User: The target is a DUF2922 domain-containing protein from Abiotrophia, and the binder is a nanobody of 120 residues, numbered straight along its chain rather than by an antibody scheme.

Target sequence: MAEVKTTKKLDLNFKAADGKSKKISLAHAKDNLDANTVKSAMDTIVAKNIFEKDSVDQYASAKNANMVTRSVEEIYKAEN

Starting nanobody: EVQLVESGGGLVQPGGSLRLSCTTSTSISRFHIIGWYRQAPGKQRELVASIILGEKKKYADSMKGRFTISRDNARNTVFLEMNNLTTEDTAVYYCNADLTDRGGRNYEYWGQGTQVTVSS

Advisor: Nothing here was tested at the bench; the structures and every effect on binding are a model's predictions.

User: Trial 1 makes two mutations in the nanobody's CDR2, Glu55Arg and Tyr59Ser. How does the pair fare?

Advisor: It is predicted to destabilize the complex, so the starting design remains the working design. The binder's Glu55 lies against target residues Leu26, Ala27 and His28, and its side chain hydrogen-bonds to the backbone of Ala27 and His28. Arg55 cannot be placed reliably. It is longer and carries the opposite charge, so it probably cannot replace those bonds. Tyr59 had no lasting contact to lose, but the two mutations were not separated.

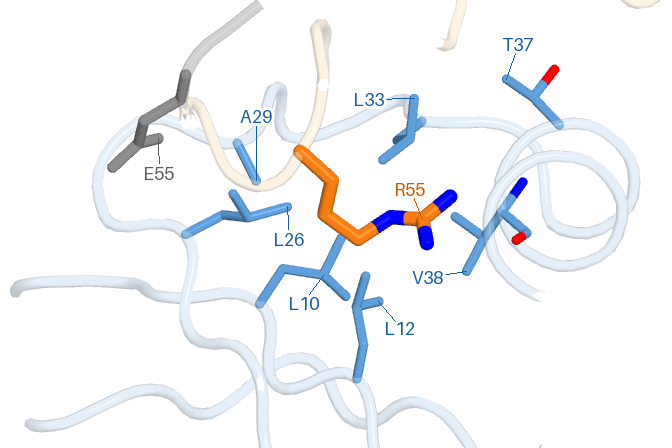
Glu55Arg laid onto the earlier design's pose, near target residues Leu26, Ala29 and Leu33, with the old side chain in gray, the new one in orange and the target in blue. These views use one predicted model apiece and draw its polar contacts as dashes; the discussion ignores those that don't recur across predictions.

User: Trial 2 changes three binder residues: His32Arg and Ile33Leu in CDR1, and Lys58Ile in CDR2. What happens?

Advisor: The score hardly moves, and the working design is kept. His32 rested on the target's Ser40 and Ala41, whereas Arg32 keeps only Ala41. Leu33 holds Ile33's contact with Thr44 and adds Ile45. Ile58 loses the hydrogen bond that Lys58 made to the target's Tyr59, and the binder's Thr100 loses its bond to Ser40. In return, the binder's Lys56 reaches Leu26 and its Asp98 packs against Lys48. The gains and losses may simply offset each other.

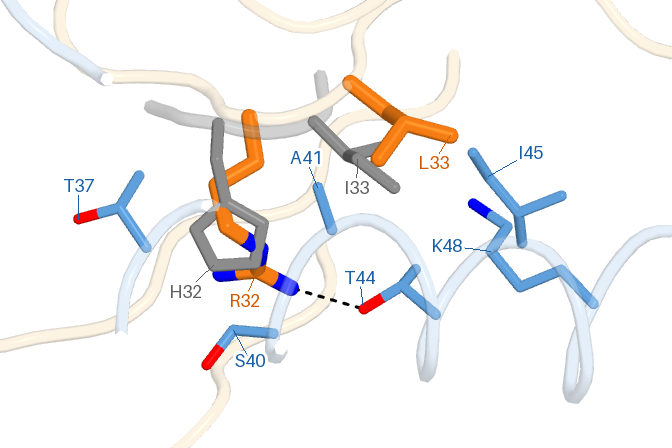
His32Arg and Ile33Leu beside target residues Ser40, Ala41, Thr44 and Ile45.

User: Trial 3 combines Ile33Val in CDR1 with Gly103Ala and Asn106Asp in CDR3. Is that favorable?

Advisor: No, it is computed to be unfavorable, and the working design stands. Ile33 sits on the target's Thr44, Asn106 makes only slight contact with Ser40, and Gly103 has no steady partner. None of the three replacements settles into a trustworthy position. Val33 is a little smaller than Ile and may fill its place less well, but the trial cannot say which mutation does the harm.

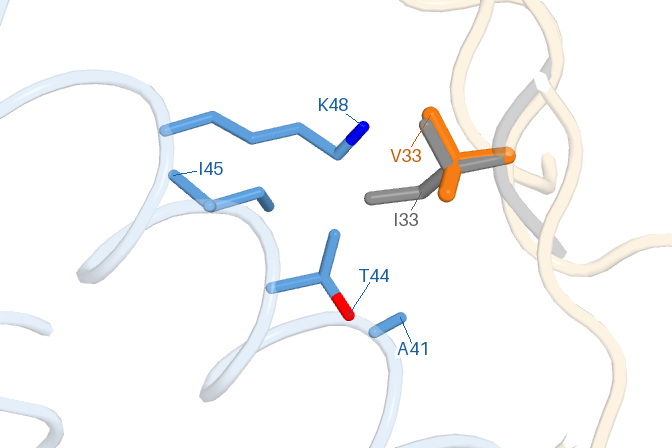
Ile33Val laid onto the earlier design's pose, near target residues Ala41, Thr44, Ile45 and Lys48.

User: In trial 4, Ile52Val in CDR2 is paired with Asp98Thr in CDR3. Better or worse?

Advisor: Inferior by the score, so neither mutation is carried forward. In the working design Ile52 packs against the target's Ile45, while Asp98 touches Thr44 and forms a salt bridge with Lys48. The model gives no dependable placement for Val52 or Thr98. Thr has no charge with which to pair with Lys48, a likely part of the loss, though Val52 could contribute too.

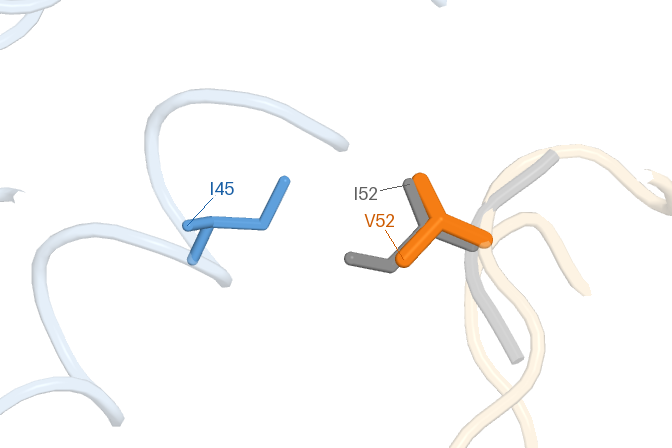
Ile52Val beside the target's Ile45.

User: Trial 5 is a single mutation in CDR3, Thr100Asp. Does the added charge help?

Advisor: It is predicted to destabilize the complex, and Thr100 stays. That Thr packs on the target's Ser40 and hydrogen-bonds to it. Asp100 finds no convincing position there. Its negative charge probably suits this small polar spot less well than Thr's neutral hydroxyl, and here the effect belongs to one mutation alone.

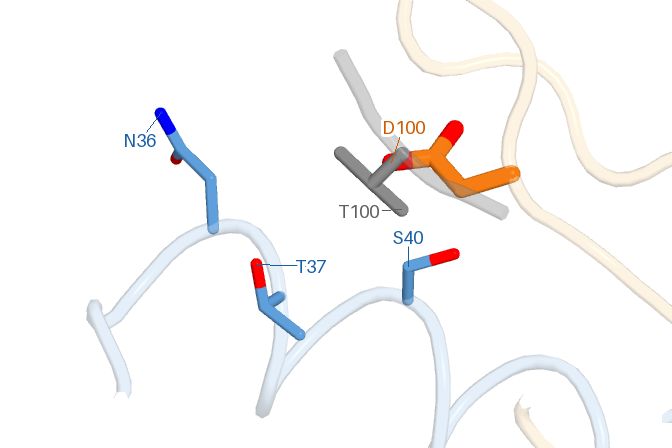
Thr100Asp near target residues Asn36, Thr37 and Ser40.

User: Trial 6 returns to CDR2 with Ile52Gly on its own. What does the model make of it?

Advisor: This one is inferior by the score, and the working design is unchanged. Ile52 offers the target's Ile45 a greasy side chain. Gly has none, so that packing presumably disappears, and the model cannot settle the altered interface with any confidence.

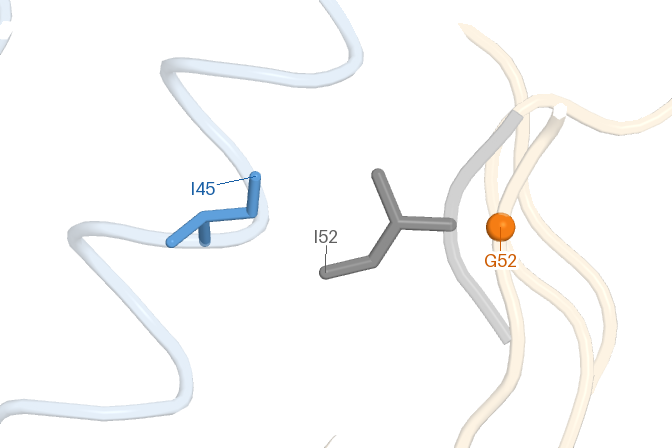
Ile52Gly laid onto the earlier design's pose, beside the target's Ile45.

User: Trial 7 is His32Tyr in CDR1, again alone. How does it compare?

Advisor: It is superior by the score and becomes the working design. His32 touched the target's Ser40 and Ala41. Tyr32 keeps both, extends to Thr44 and forms a hydrogen bond with it. The binder's Asn106 also gains a hydrogen bond to Ser40. Tyr is larger than His and combines an aromatic ring with a hydroxyl, which likely suits this mix of small and polar helix residues.

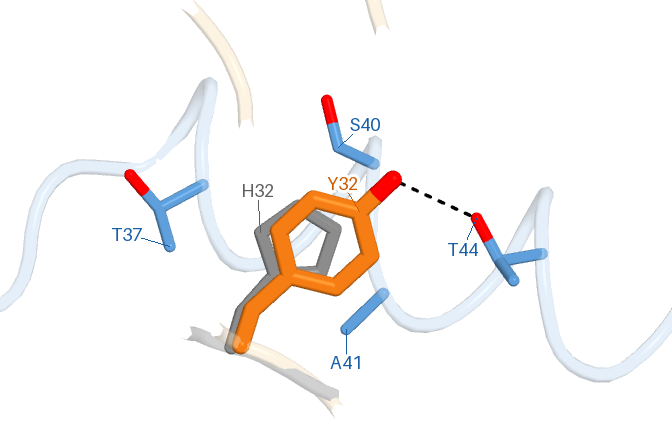
His32Tyr beside target residues Thr37, Ser40, Ala41 and Thr44.

User: Starting from Tyr32, trial 8 adds Glu55Val in CDR2 and Asp98Tyr in CDR3. Both remove a negative charge. What is the result?

Advisor: The pair is predicted to stabilize the complex, and both mutations are carried forward. Val55 gives up Glu55's hydrogen bonds and its contacts with Ala27 and His28, keeping only Leu26. Tyr98 trades Asp98's salt bridge with Lys48 for packing on Thr44 and Lys48. Elsewhere, the binder's Asn106 now packs on Ser40, Lys58 loses its contacts with Ile24 and the target's Tyr59, and Asn96 loses its hydrogen bond to Lys48. The broad ring of Tyr98 may repay some of these losses, but the contacts do not fully explain the gain or divide it between the two.

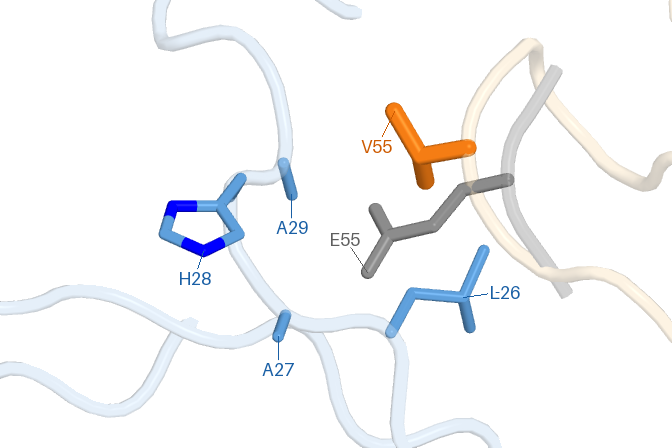
Glu55Val near target residues Leu26, Ala27, His28 and Ala29.

User: Trial 9 tries Lys56Ile in CDR2 together with Tyr98Thr in CDR3. Does the complex tolerate it?

Advisor: Not according to the model: the pair is computed to be strongly unfavorable, and the working design holds. Lys56 packs on the target's Ile24 and Leu26, and its side chain hydrogen-bonds to the backbone of Ser25. Tyr98 covers Thr44 and Lys48. Neither replacement has a reliable placement. Thr98 lacks the aromatic ring and probably covers much less of the target, but Ile56's share of the damage is unknown.

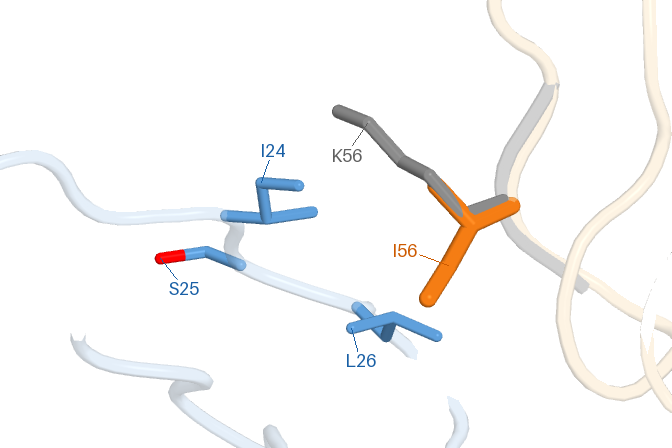
Lys56Ile laid onto the earlier design's pose, near target residues Ile24, Ser25 and Leu26.

User: Trial 10 carries three mutations: Tyr32Trp and Ile33Leu in CDR1, with Glu108Arg in CDR3. What then?

Advisor: They are predicted to destabilize the complex by a wide margin, so all three are dropped. Tyr32 contacts Ser40, Ala41 and Thr44 and hydrogen-bonds to Thr44; Ile33 also rests on Thr44. Glu108 forms a salt bridge with the target's Lys48. Arg108 would turn that attraction into a meeting of like charges, the most plausible single reason. Still, all three new side chains lack a confident position, and the trial does not separate them.

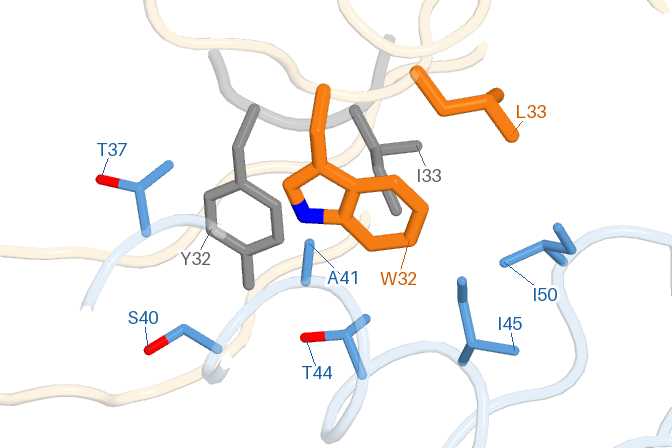
Tyr32Trp and Ile33Leu beside target residues Ser40, Ala41, Thr44 and Ile45.

User: In trial 11, Leu53Ile and Lys56Arg in CDR2 join Tyr98Arg in CDR3. Two of these look conservative. Does that show?

Advisor: It does not: the set is far inferior by the score, and the working design stays put. Leu53 packs on the target's Leu26 and Ala41, Lys56 holds the Ile24 to Leu26 stretch, and Tyr98 lies on Thr44 and Lys48. Arg98 would bring a positive charge towards the positive Lys48, which may be costly. The model cannot place any of the three new side chains, so Ile53 and Arg56 remain unjudged individually.

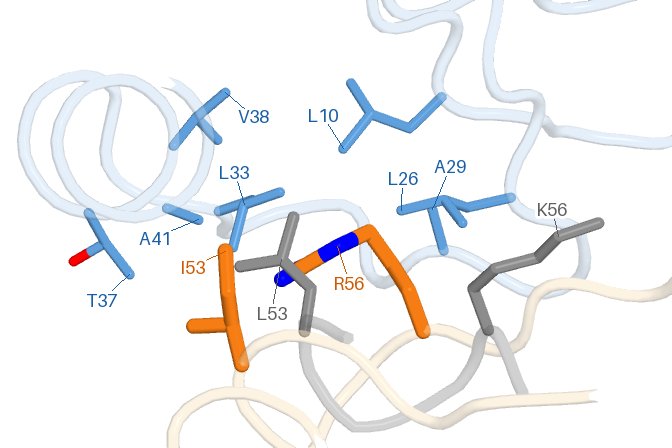
Leu53Ile and Lys56Arg near target residues Leu26, Thr37, Val38 and Ala41.

User: Trial 12 has Tyr32Arg in CDR1 with Lys56Ile and Lys58Ile in CDR2. Any better?

Advisor: No, it is computed to be heavily unfavorable, and nothing is carried forward. Tyr32 supplies its contacts with Ser40, Ala41 and Thr44, Lys56 holds Ile24, Ser25 and Leu26, and Lys58 now packs on the target's Phe51. All three replacements are left without a dependable pose. Arg32 loses the aromatic ring, a possible factor, although Arg in place of His32 was tolerated in trial 2. The blame cannot be assigned.

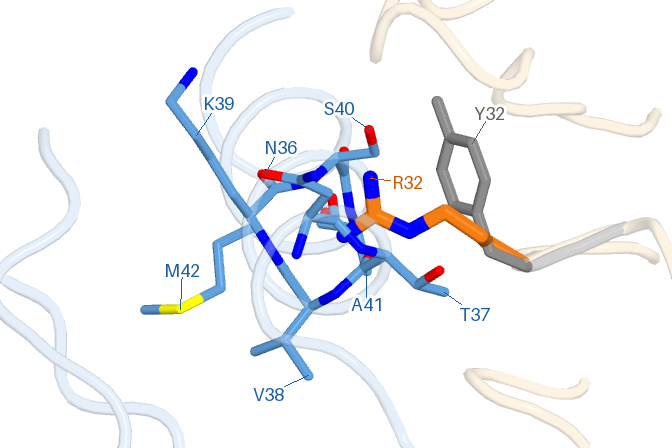
Tyr32Arg laid onto the earlier design's pose, near target residues Thr37, Ser40 and Ala41.

User: Trial 13 changes only Lys56, to Pro. What does the model predict?

Advisor: Lys56Pro is predicted to stabilize the complex and joins the working design. Curiously, Pro56 itself has no steady contact with the target, so Lys56's packing and its bond to Ser25 are gone. The gains are in its neighbors: the binder's Ile33 reaches Ala41, Ile52 reaches Leu26 and Leu53 reaches Val38. Against that, Ile52 and Lys58 lose Phe51, and Asn106 no longer packs on Ser40. Pro is rigid and may help the loop hold a useful shape, but the contacts alone do not prove it.

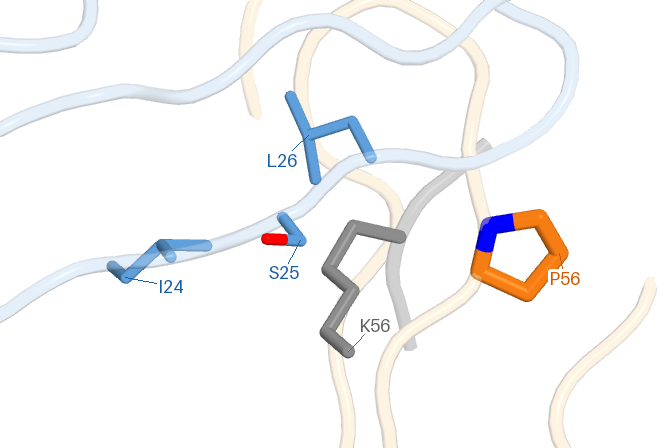
Lys56Pro near target residues Ile24, Ser25 and Leu26.

User: Trial 14 pairs Leu53Trp in CDR2 with Thr100Ile in CDR3. Is more hydrophobic surface welcome?

Advisor: Not here. The pair is far inferior by the score, and the working design is kept. Leu53 is now surrounded by the target's Leu26, Thr37, Val38 and Ala41, while Thr100 hydrogen-bonds to Ser40. Ile100 has no polar group in its side chain to keep that bond, which probably hurts. Trp53 is much bulkier than Leu and may not fit either, but neither mutation can be placed or blamed separately.

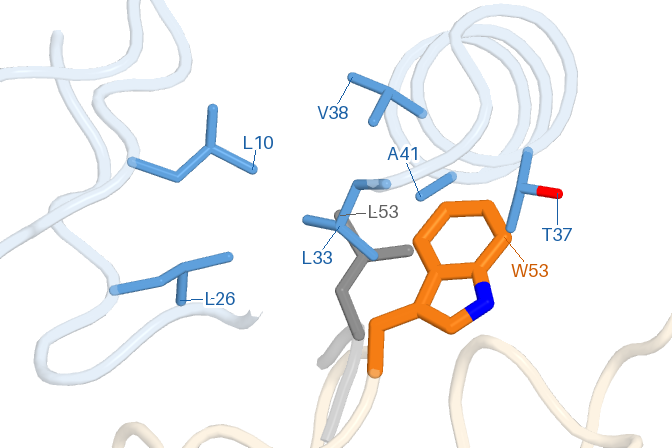
Leu53Trp laid onto the earlier design's pose, near target residues Leu26, Thr37, Val38 and Ala41.

User: Trial 15 is Lys57Val alone, in CDR2. What changes?

Advisor: Very little: the score is about level, so Lys57 stays. Its side chain hydrogen-bonds to the backbone of the target's Ser25 and packs on Leu26, whereas Val57 only grazes Leu26. On contacts alone one might expect a loss. Perhaps removing a charge beside a greasy surface compensates, but the contacts do not show it.

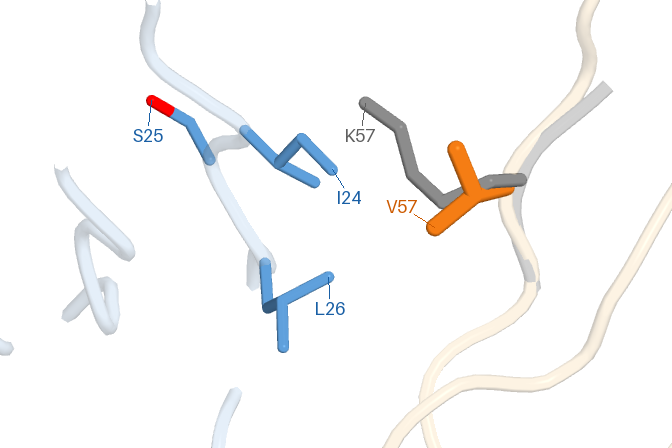
Lys57Val near target residues Ile24, Ser25 and Leu26.

User: Trial 16 puts Lys57Val together with Ile52Val and Tyr59Leu, all in CDR2. Does the company matter?

Advisor: The trio is superior by the score and becomes the working design. Val52 keeps Ile52's contact with Leu26 and adds Phe51. Val57 now packs on Ile24 and Phe51, and Leu59 retains Tyr59's contact with Phe51. Around them, the binder's Ile33 and Tyr98 gain the target's Ile50, and Ser50 gains Phe51. Three hydrophobic side chains probably suit this greasy patch. Since Val57 alone made no real difference, the gain lies in the combination or in the other two mutations.

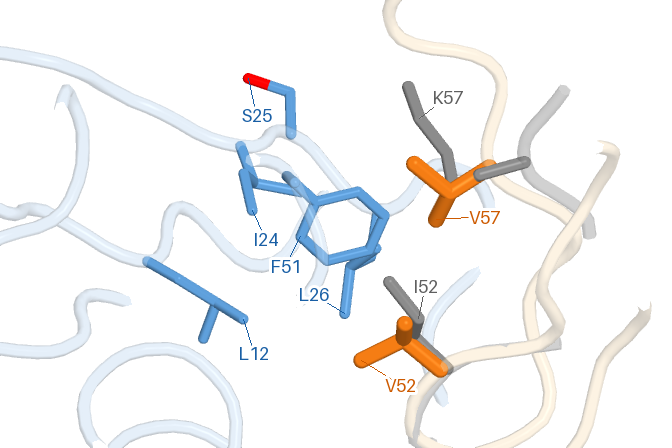
Ile52Val and Lys57Val near target residues Ile24, Ser25, Leu26 and Phe51.

User: Which design is best overall?

Advisor: The one from trial 16, computed to be far superior to the start, with moderate confidence in its predicted interface. It carries His32Tyr, Ile52Val, Glu55Val, Lys56Pro, Lys57Val, Tyr59Leu and Asp98Tyr.

Final nanobody: EVQLVESGGGLVQPGGSLRLSCTTSTSISRFYIIGWYRQAPGKQRELVASIVLGVPVKLADSMKGRFTISRDNARNTVFLEMNNLTTEDTAVYYCNAYLTDRGGRNYEYWGQGTQVTVSS

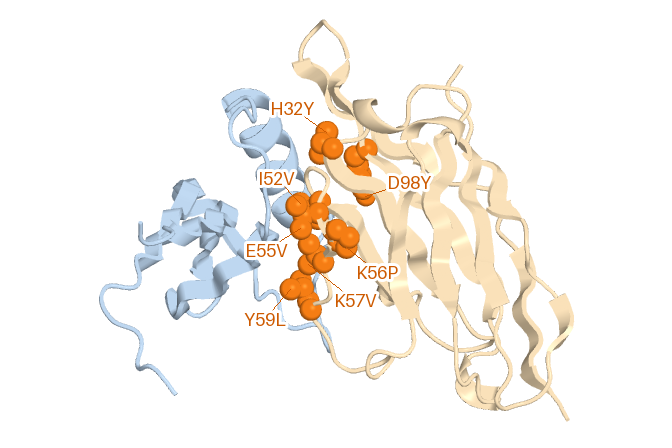
The whole final complex, with the target in pale blue, the binder in pale orange and the side chains that differ from the start as orange spheres.

User: So what does this target want from a binder?

Advisor: The predictions favor a hydrophobic CDR2 flanked by aromatic and polar contacts from CDR1 and CDR3. In CDR2, Leu53 sits among the target's Leu26, Thr37, Val38 and Ala41, and the trials with Ile or Trp there scored far worse, though always alongside other mutations. Val52, Val55, Val57 and Leu59 cover Ile24, Leu26 and Phe51. Position 52 needs a side chain, since Gly alone was unfavorable; Val there failed beside Thr98 but succeeded in the final trio. Pro56 helps without touching the target, while Ile or Arg at 56 appeared only in losing combinations.

User: And the other two loops?

Advisor: In CDR1, Tyr32 is the clearest single gain, serving Ser40, Ala41 and Thr44. Ile33 is the safer choice beside it, as Leu and Val brought no improvement in mixed trials. In CDR3, Tyr98 is favored over Asp, Thr or Arg for covering Thr44, Lys48 and Ile50, though it was never tested alone. Thr100 and Asn106 should stay small and polar to hydrogen-bond with Ser40; Asp at 100 was unfavorable by itself.

User: What should a designer avoid?

Advisor: Chiefly, positive charge near the target's Lys48. Glu108 pairs with that Lys, and the trials placing Arg at 108 or 98 scored far worse, albeit in company. The binder's framework Arg71 also lies near the target's Lys30, a like-charge contact that remains in the final design. Finally, the predictions warn against judging a mutation by its own contacts alone: Pro56 gains through its neighbors, and Val57 shows its packing only alongside Val52 and Leu59.